Client: The target is a cyclase from a Chloroflexota bacterium, possibly just one domain of it: MVKVIVQHRVIDYDRWLPVFTDHESVRRRHGAIGHSISREIADRNSVVIVNEFATVDGARAFSQDPSLPAAMAAGGVDGVPHVWIADDAETRTY

The starting nanobody, numbered sequentially, is: QVQLVESGGGLVQPGRSLRLSCAASGYPIDHIIMAWYRQAPGKQRELVASIFNGTDPEYADSVKGRFTISRDNGKNTVYLQMNSLKPEDTAVYYCNVMWGPYWGQGTQVTVSS

This is the structural model for those sequences.
Amino acid sequence: MVKVIVQHRVIDYDRWLPVFTDHESVRRRHGAIGHSISREIADRNSVVIVNEFATVDGARAFSQDPSLPAAMAAGGVDGVPHVWIADDAETRTY
Amino acid sequence: QVQLVESGGGLVQPGRSLRLSCAASGYPIDHIIMAWYRQAPGKQRELVASIFNGTDPEYADSVKGRFTISRDNGKNTVYLQMNSLKPEDTAVYYCNVMWGPYWGQGTQVTVSS
């Protein structure tokens, strides 16, 4: 499994979330199978998204999808998106 | 805040080369996807090339084999080497932090006899 991890700030989380949700069809088209959203404790408008992809090629294609700039603008992304693409090494639940 | 400044545009004859530069300031570009777009008169802005650190660049079909995107993280700069220029490459070229709202002001490339 491949993760696309994104950190960016947003002007307003409640404005951003519906836009992120509505963009799901694009993520699924590239092979996304799930996600999690975390909000930074110290800055509630700093958002960390972990997307799960079946393949690295799907993750790369998603990261370069031409619909992303418009979706980010509509969602009020306010800052520089930082991106990591990584293979799963270990997952454990305690 | 990221600021982006494009340079290197100009008027050239078909078959010639140009190298565009995009200097970024205010933020390191290491974990940022950088892109070049172009907009010809009367057309929508189109993606030309994108680059992410540690991955293969992506190119529009119309420029594959002729254009090369590269980055120098030490200079916080992205480049577009444009070889074998054609009149249809005439456009304003913009540098962009992909996924973000940060665009440069653009640099004009004109390919004409």

Consultant: Every structure and binding outcome here is an in silico prediction, not a measurement.

Client: What does Ile32Leu/Phe52Trp/Tyr102Phe do to the nanobody?

Consultant: It is predicted to be harmless but no gain, so the starting design remains the current lead. Leu32 and Phe102 keep their predecessors' contacts, while Trp52 holds target Ile85 but loses Val83. Binder Glu58 gains a salt bridge to target Arg60, perhaps offsetting the loss of binder His31's backbone hydrogen bond to Val83.

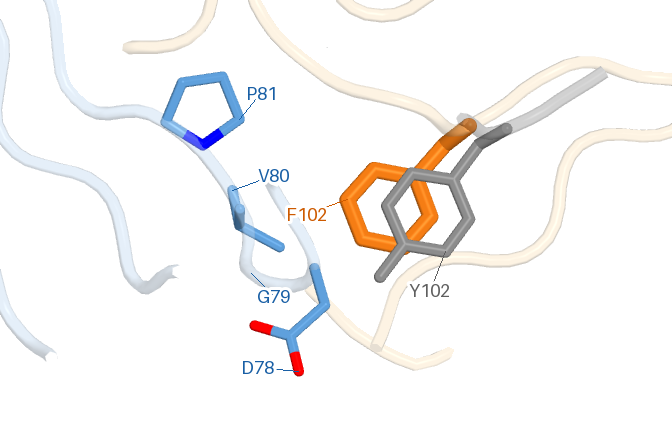
Tyr102Phe near target Gly79 and Val80, with the old side chain gray, the new one orange and target residues blue. In every panel, a dashed line is a polar contact in that particular model; the discussion ignores those that don't recur across predictions.

Client: And Asn53Val alone?

Consultant: That is expected to be a weaker binder and is dropped. Asn53, in CDR2, has no steady hold on the target, yet the mutant cannot be placed with confidence. The contacts don't explain why.

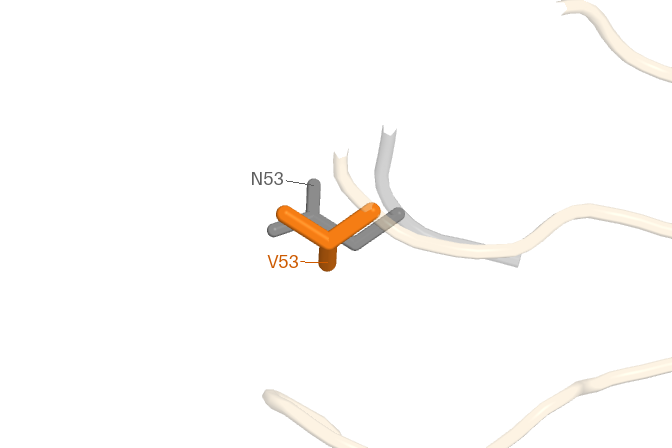
Asn53Val, with no target residue near enough to draw.

Client: How does Ile33Val/Ile51Met/Tyr102Thr fare?

Consultant: It is predicted to be harmful, with no reliable binding mode. In the current lead, Ile33 rests against target Ser63 and Val83, Tyr102 covers Gly79 and Val80, and Ile51 only grazes Gln64. Shrinking two contact residues may cost packing, but the three effects can't be separated.

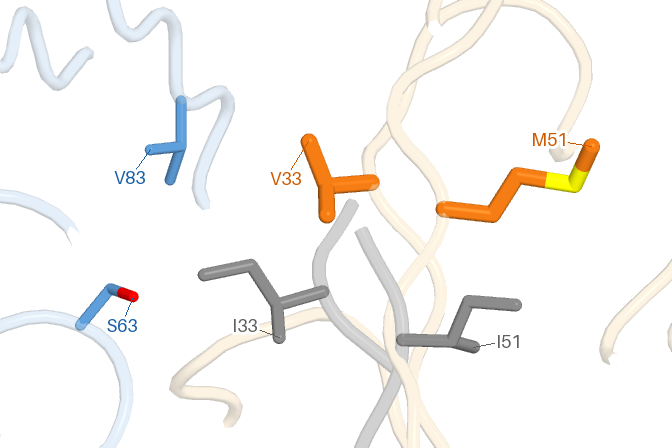
Ile33Val and Ile51Met with target Ser63 and Val83.

Client: What about His31Gln/Ile33Met/Val97Gln?

Consultant: Expect a weaker binder, again without a trustworthy placement. His31, in CDR1, lies against target His82 and Trp84 and hydrogen bonds to Val83 and Trp84. Glutamine lacks its ring, and Gln97 puts a polar group near hydrophobic target Val80 and Pro81. Either could matter, as could Met33. The current lead stands.

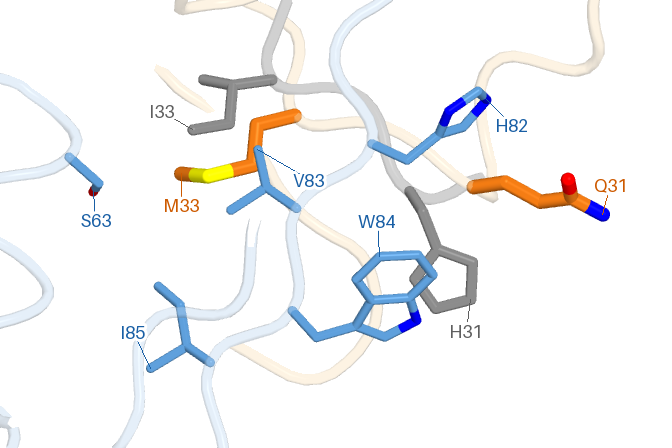
His31Gln and Ile33Met by target Ser63 and the strand from His82 to Ile85.

Client: What happens with Tyr27Gly?

Consultant: It is expected to be a stronger binder and becomes the current lead. Tyr27 leans on target Val80 and His82, whereas glycine makes no steady contact, and binder Tyr102 loses Val80 too. Lost contacts don't explain a gain, though glycine might let CDR1 settle more comfortably.

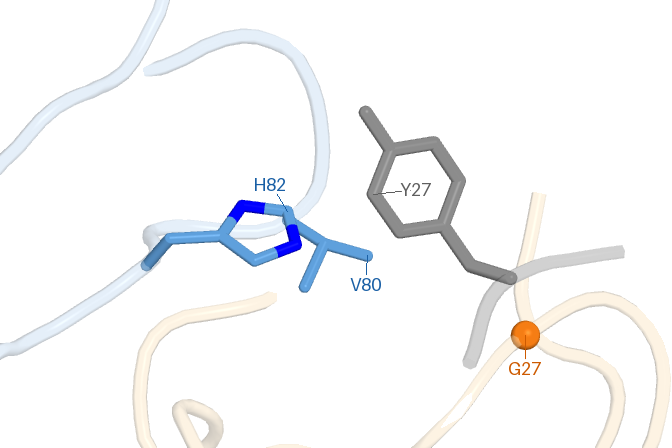
Tyr27Gly beside target Val80 and His82.

Client: And Pro101Gln, in CDR3?

Consultant: This is predicted to be helpful and is carried forward. Proline has no lasting contact, while glutamine brushes target Met72, Ala73 and Val77. Those touches are light, so releasing proline's backbone constraint may matter as much as the added reach.

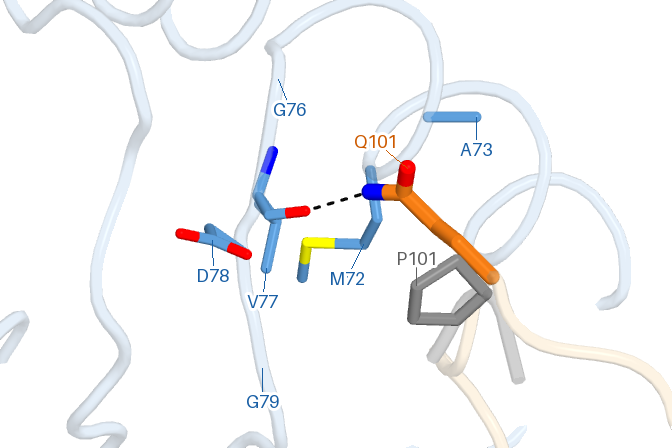
Pro101Gln near target Met72, Ala73 and Val77.

Client: What does Ile33Arg do?

Consultant: It is expected to be a much weaker binder and is discarded. Arginine trades isoleucine's packing on target Ser63 and Val83 for a hydrogen bond to the Ser63 backbone. Binder Gly54 gains a bond to Arg60, but Ser50 and Met98 lose their hold on target Gln64. A long, charged side chain probably fits this spot poorly and unsettles its neighbors.

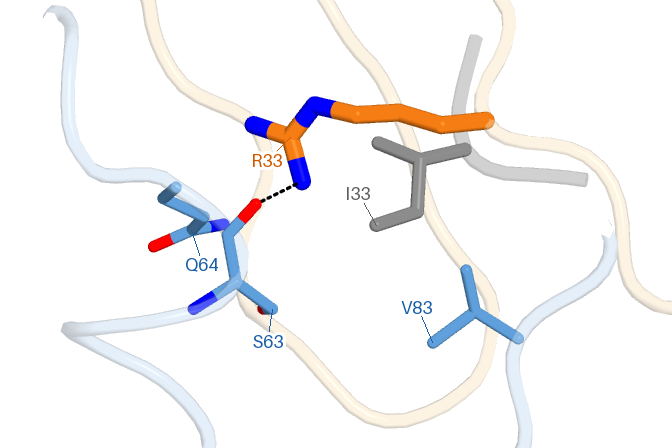
Ile33Arg among target Ser63, Gln64 and Val83.

Client: How about Ile32Trp/Ser50Tyr/Trp99Lys?

Consultant: That is predicted to be very harmful, leaving no credible complex, so it isn't kept. Trp99 nestles among target Val6, Ser63, Leu68, Pro69, Met72, Pro81 and Val83, a largely hydrophobic pocket that should suit lysine badly. But Ile32, on target Val80 and His82, and Ser50, hydrogen bonded to Gln64, also become much bulkier, so the blame may be shared.

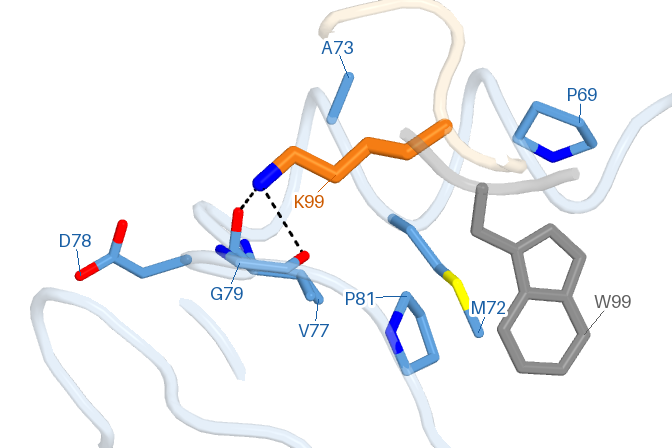
Trp99Lys near target Pro69, Met72 and Pro81.

Client: What comes of Asn53Val/Gly54Asp/Asp56Ser?

Consultant: Together they are expected to make a stronger binder, which becomes the current lead. Positions 53 and 54 start without steady contacts; now Val53 meets target Val83 and Asp54 forms a salt bridge with Arg60. Ser56 sits against Arg60, which Asp56 only skims, and binder Phe52 gains Arg60 and Ser63. Since Asn53Val alone is unfavorable in an earlier design, its value apparently depends on its surroundings.

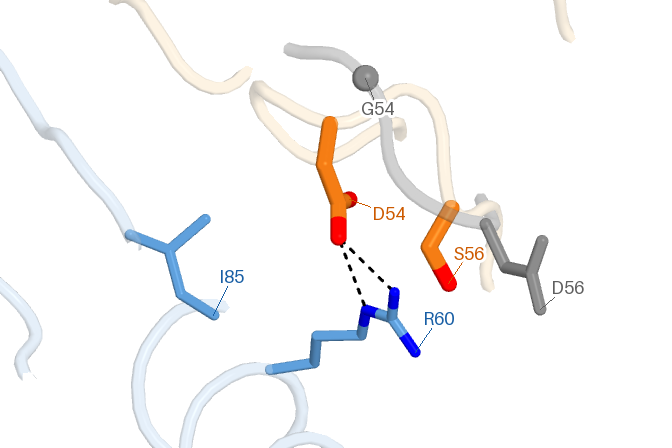
Asp56Ser and Gly54Asp with target Arg60 and Ile85.

Client: And Phe52Leu?

Consultant: The mutation is predicted to be helpful and joins the current lead. Leucine keeps phenylalanine's contacts with target Arg60, Ser63 and Ile85, and exchanges Val83 for Gln64. Binder Val53 now reaches Ile85 as well, suggesting that the smaller side chain lets CDR2 fit more closely.

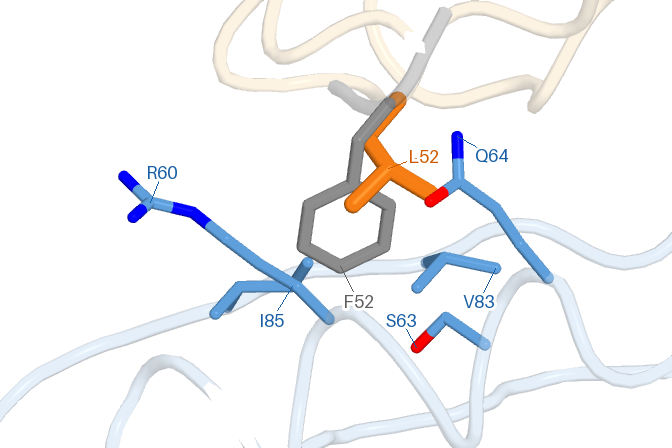
Phe52Leu among target Arg60, Ser63, Gln64, Val83 and Ile85.

Client: What does this round's Ile33Leu/Asp54Tyr/Tyr102Gln give?

Consultant: A much weaker binder is expected, so the current lead stays. Position 33 shifts from target Val83 to Gln64, Tyr54 cannot keep the Arg60 salt bridge, and Gln102 loses a faint contact with Gly79 and Val80. Binder Leu52 and Val53 also shed contacts. CDR2 seems to loosen, though no single mutation can be blamed.

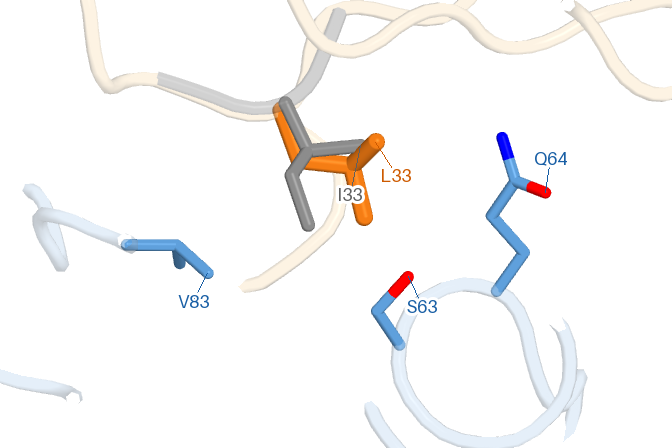
Ile33Leu with target Ser63, Gln64 and Val83.

Client: Does Pro57Thr change anything?

Consultant: It is predicted to be harmless, without benefit, and isn't adopted. Both residues only graze target Gln64, which suggests a peripheral position.

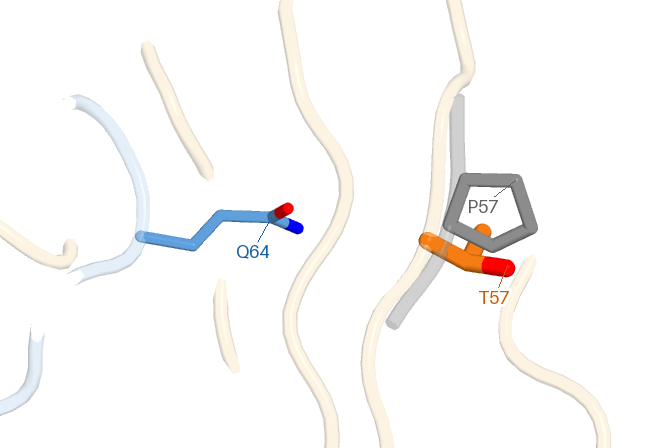
Pro57Thr near target Gln64.

Client: How does Pro28Ser/Glu58Asn/Met98Gly turn out?

Consultant: The trio is expected to give a stronger binder and becomes the current lead. Position 28 stays out of steady contact, and Asn58 lies against target Gln64 as glutamate does. Gly98 gives up methionine's Gln64 contact and just brushes Val80 and Pro81, while binder Trp99 picks up Pro69. A more flexible CDR3 may seat the tryptophan better, but the credit belongs to the set.

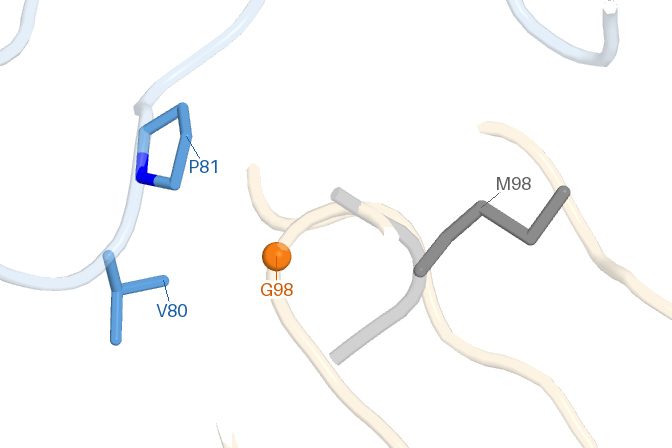
Met98Gly near target Val80 and Pro81, with the old binder laid onto the new pose.

Client: What about Tyr102Glu?

Consultant: It is predicted to be harmless, but no better, so tyrosine stays. Glutamate gives up the packing on target Gly79 and Val80, retaining only a light touch on Val80. Binder Gln101 gains Val77 and Val80, which may compensate.

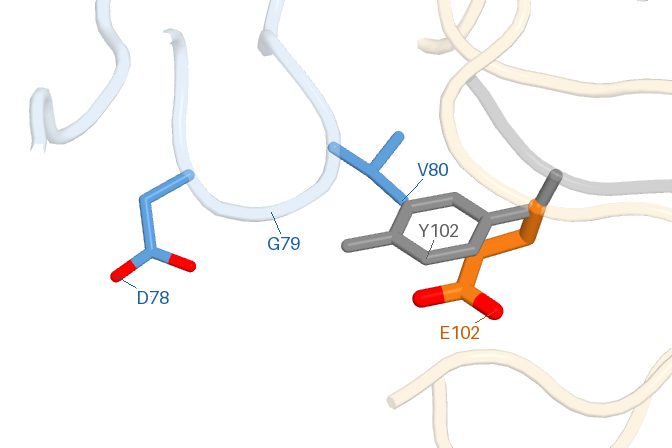
Tyr102Glu beside target Asp78, Gly79 and Val80.

Client: And Leu52Ile/Asp54Tyr/Tyr102Arg?

Consultant: This combination is predicted to be harmful and is set aside. Ile52 makes only glancing contacts where leucine presses on target Arg60, Ser63 and Gln64. Tyr54 again forfeits the salt bridge, and Arg102 merely skims Gly79 and Val80. Binder Ile33 and Val53 both lose target Val83, and Val53 loses Ile85. Since position 102 tolerates glutamate, the CDR2 mutations are the likelier cause.

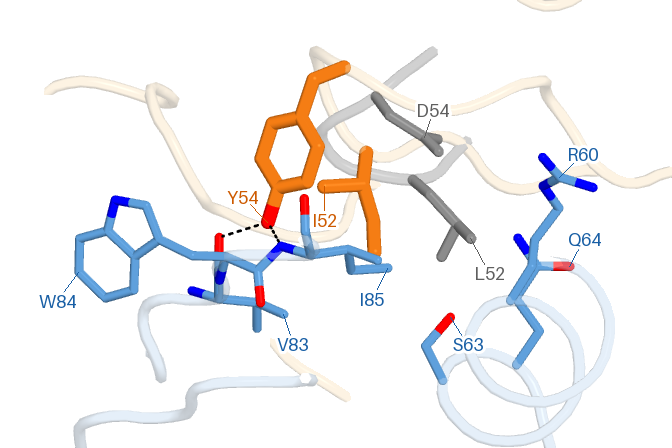
Leu52Ile and Asp54Tyr with target Arg60, Ser63, Val83 and Ile85.

Client: What is the effect of Ser50Asp?

Consultant: It is predicted to be harmless, and the current lead is unchanged. Aspartate preserves serine's hydrogen bond to target Gln64, so another small polar residue seems able to serve. Binder Trp99 slips off Pro69 at no evident cost.

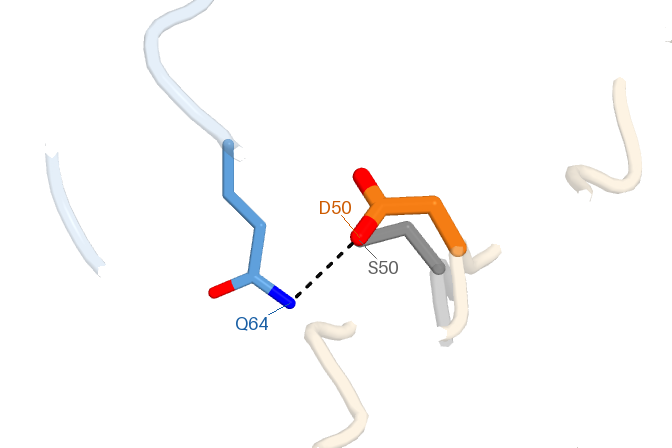
Ser50Asp beside target Gln64.

Client: How does Leu52Trp do?

Consultant: It is expected to be a much weaker binder and isn't kept. Tryptophan retains target Arg60 and Ser63, loses Gln64, and reaches Val4, Val83 and Ile85, but binder Val53 loses both Val83 and Ile85. The large ring probably crowds out its neighbor. That would also fit its tolerance in the first round, when position 53 has no steady contact to lose.

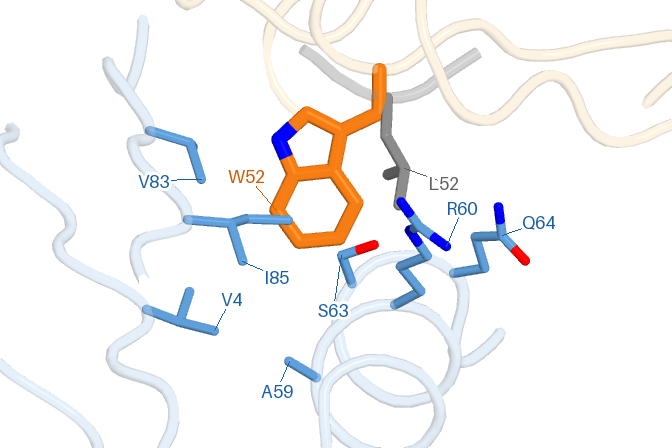
Leu52Trp among target Val4, Arg60, Ser63, Val83 and Ile85.

Client: And Ser50Asn/Val53Arg/Gly98Ala?

Consultant: The set is predicted to be very harmful and is dropped. Asn50 still hydrogen bonds to target Gln64, but Arg53 abandons Val83 and Ile85, and Ala98 loses glycine's light touch on Val80 and Pro81. Binder Leu52 also comes away from Arg60, Ser63 and Gln64. A charge facing that hydrophobic strand is a plausible cause, though it isn't tested alone.

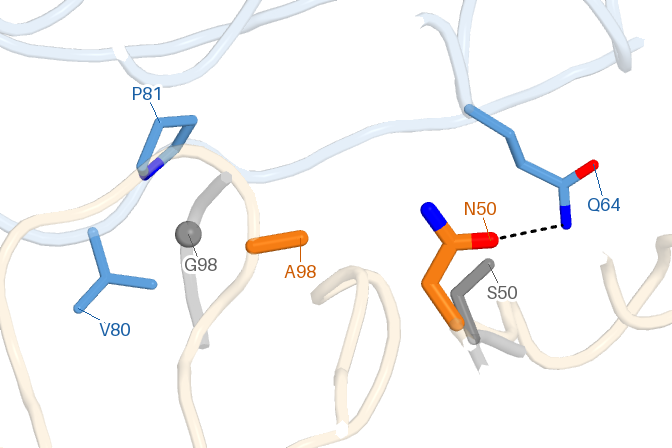
Ser50Asn and Gly98Ala with target Gln64, Val80 and Pro81.

Client: Which design is best overall?

Consultant: The current lead, carrying Tyr27Gly/Pro28Ser/Phe52Leu/Asn53Val/Gly54Asp/Asp56Ser/Glu58Asn/Met98Gly/Pro101Gln. It is expected to be a much stronger binder than the start, with a confidently modelled interface. Its sequence is: QVQLVESGGGLVQPGRSLRLSCAASGGSIDHIIMAWYRQAPGKQRELVASILVDTSPNYADSVKGRFTISRDNGKNTVYLQMNSLKPEDTAVYYCNVGWGQYWGQGTQVTVSS

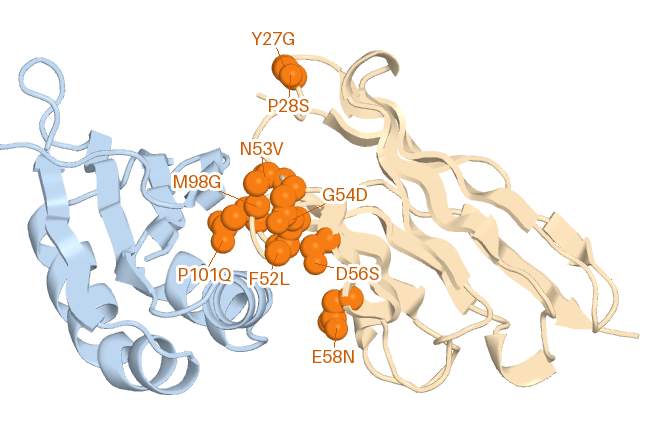
The final complex, with the target pale blue, the binder pale orange and side chains that differ from the start as orange spheres.

Client: So what does this target want from a binder?

Consultant: The predictions favor hydrophobic packing with a few well-placed polar partners. Binder Trp99 fills the pocket around target Leu68, Met72 and Pro81. His31 hydrogen bonds along the target strand at Val83 and Trp84, Ile32 covers Val80, and Ile33 meets Val83.

In CDR2, they favor a medium-sized leucine at 52 against the target's Arg60 to Gln64 helix, together with Val53 on Val83 and Ile85 and an acidic residue at 54 facing Arg60. Position 50 suits a small polar partner for target Gln64. The favored design also has glycine at 27 and 98 and glutamine at 101, while 57 and 102 tolerate some change.

The clearest things to avoid are arginine at 33 and tryptophan at 52 beside Val53. Replacing His31, Asp54 or Trp99, putting arginine at 53, or otherwise altering Ile33 also looks unfavorable, though that evidence comes only from combined mutations.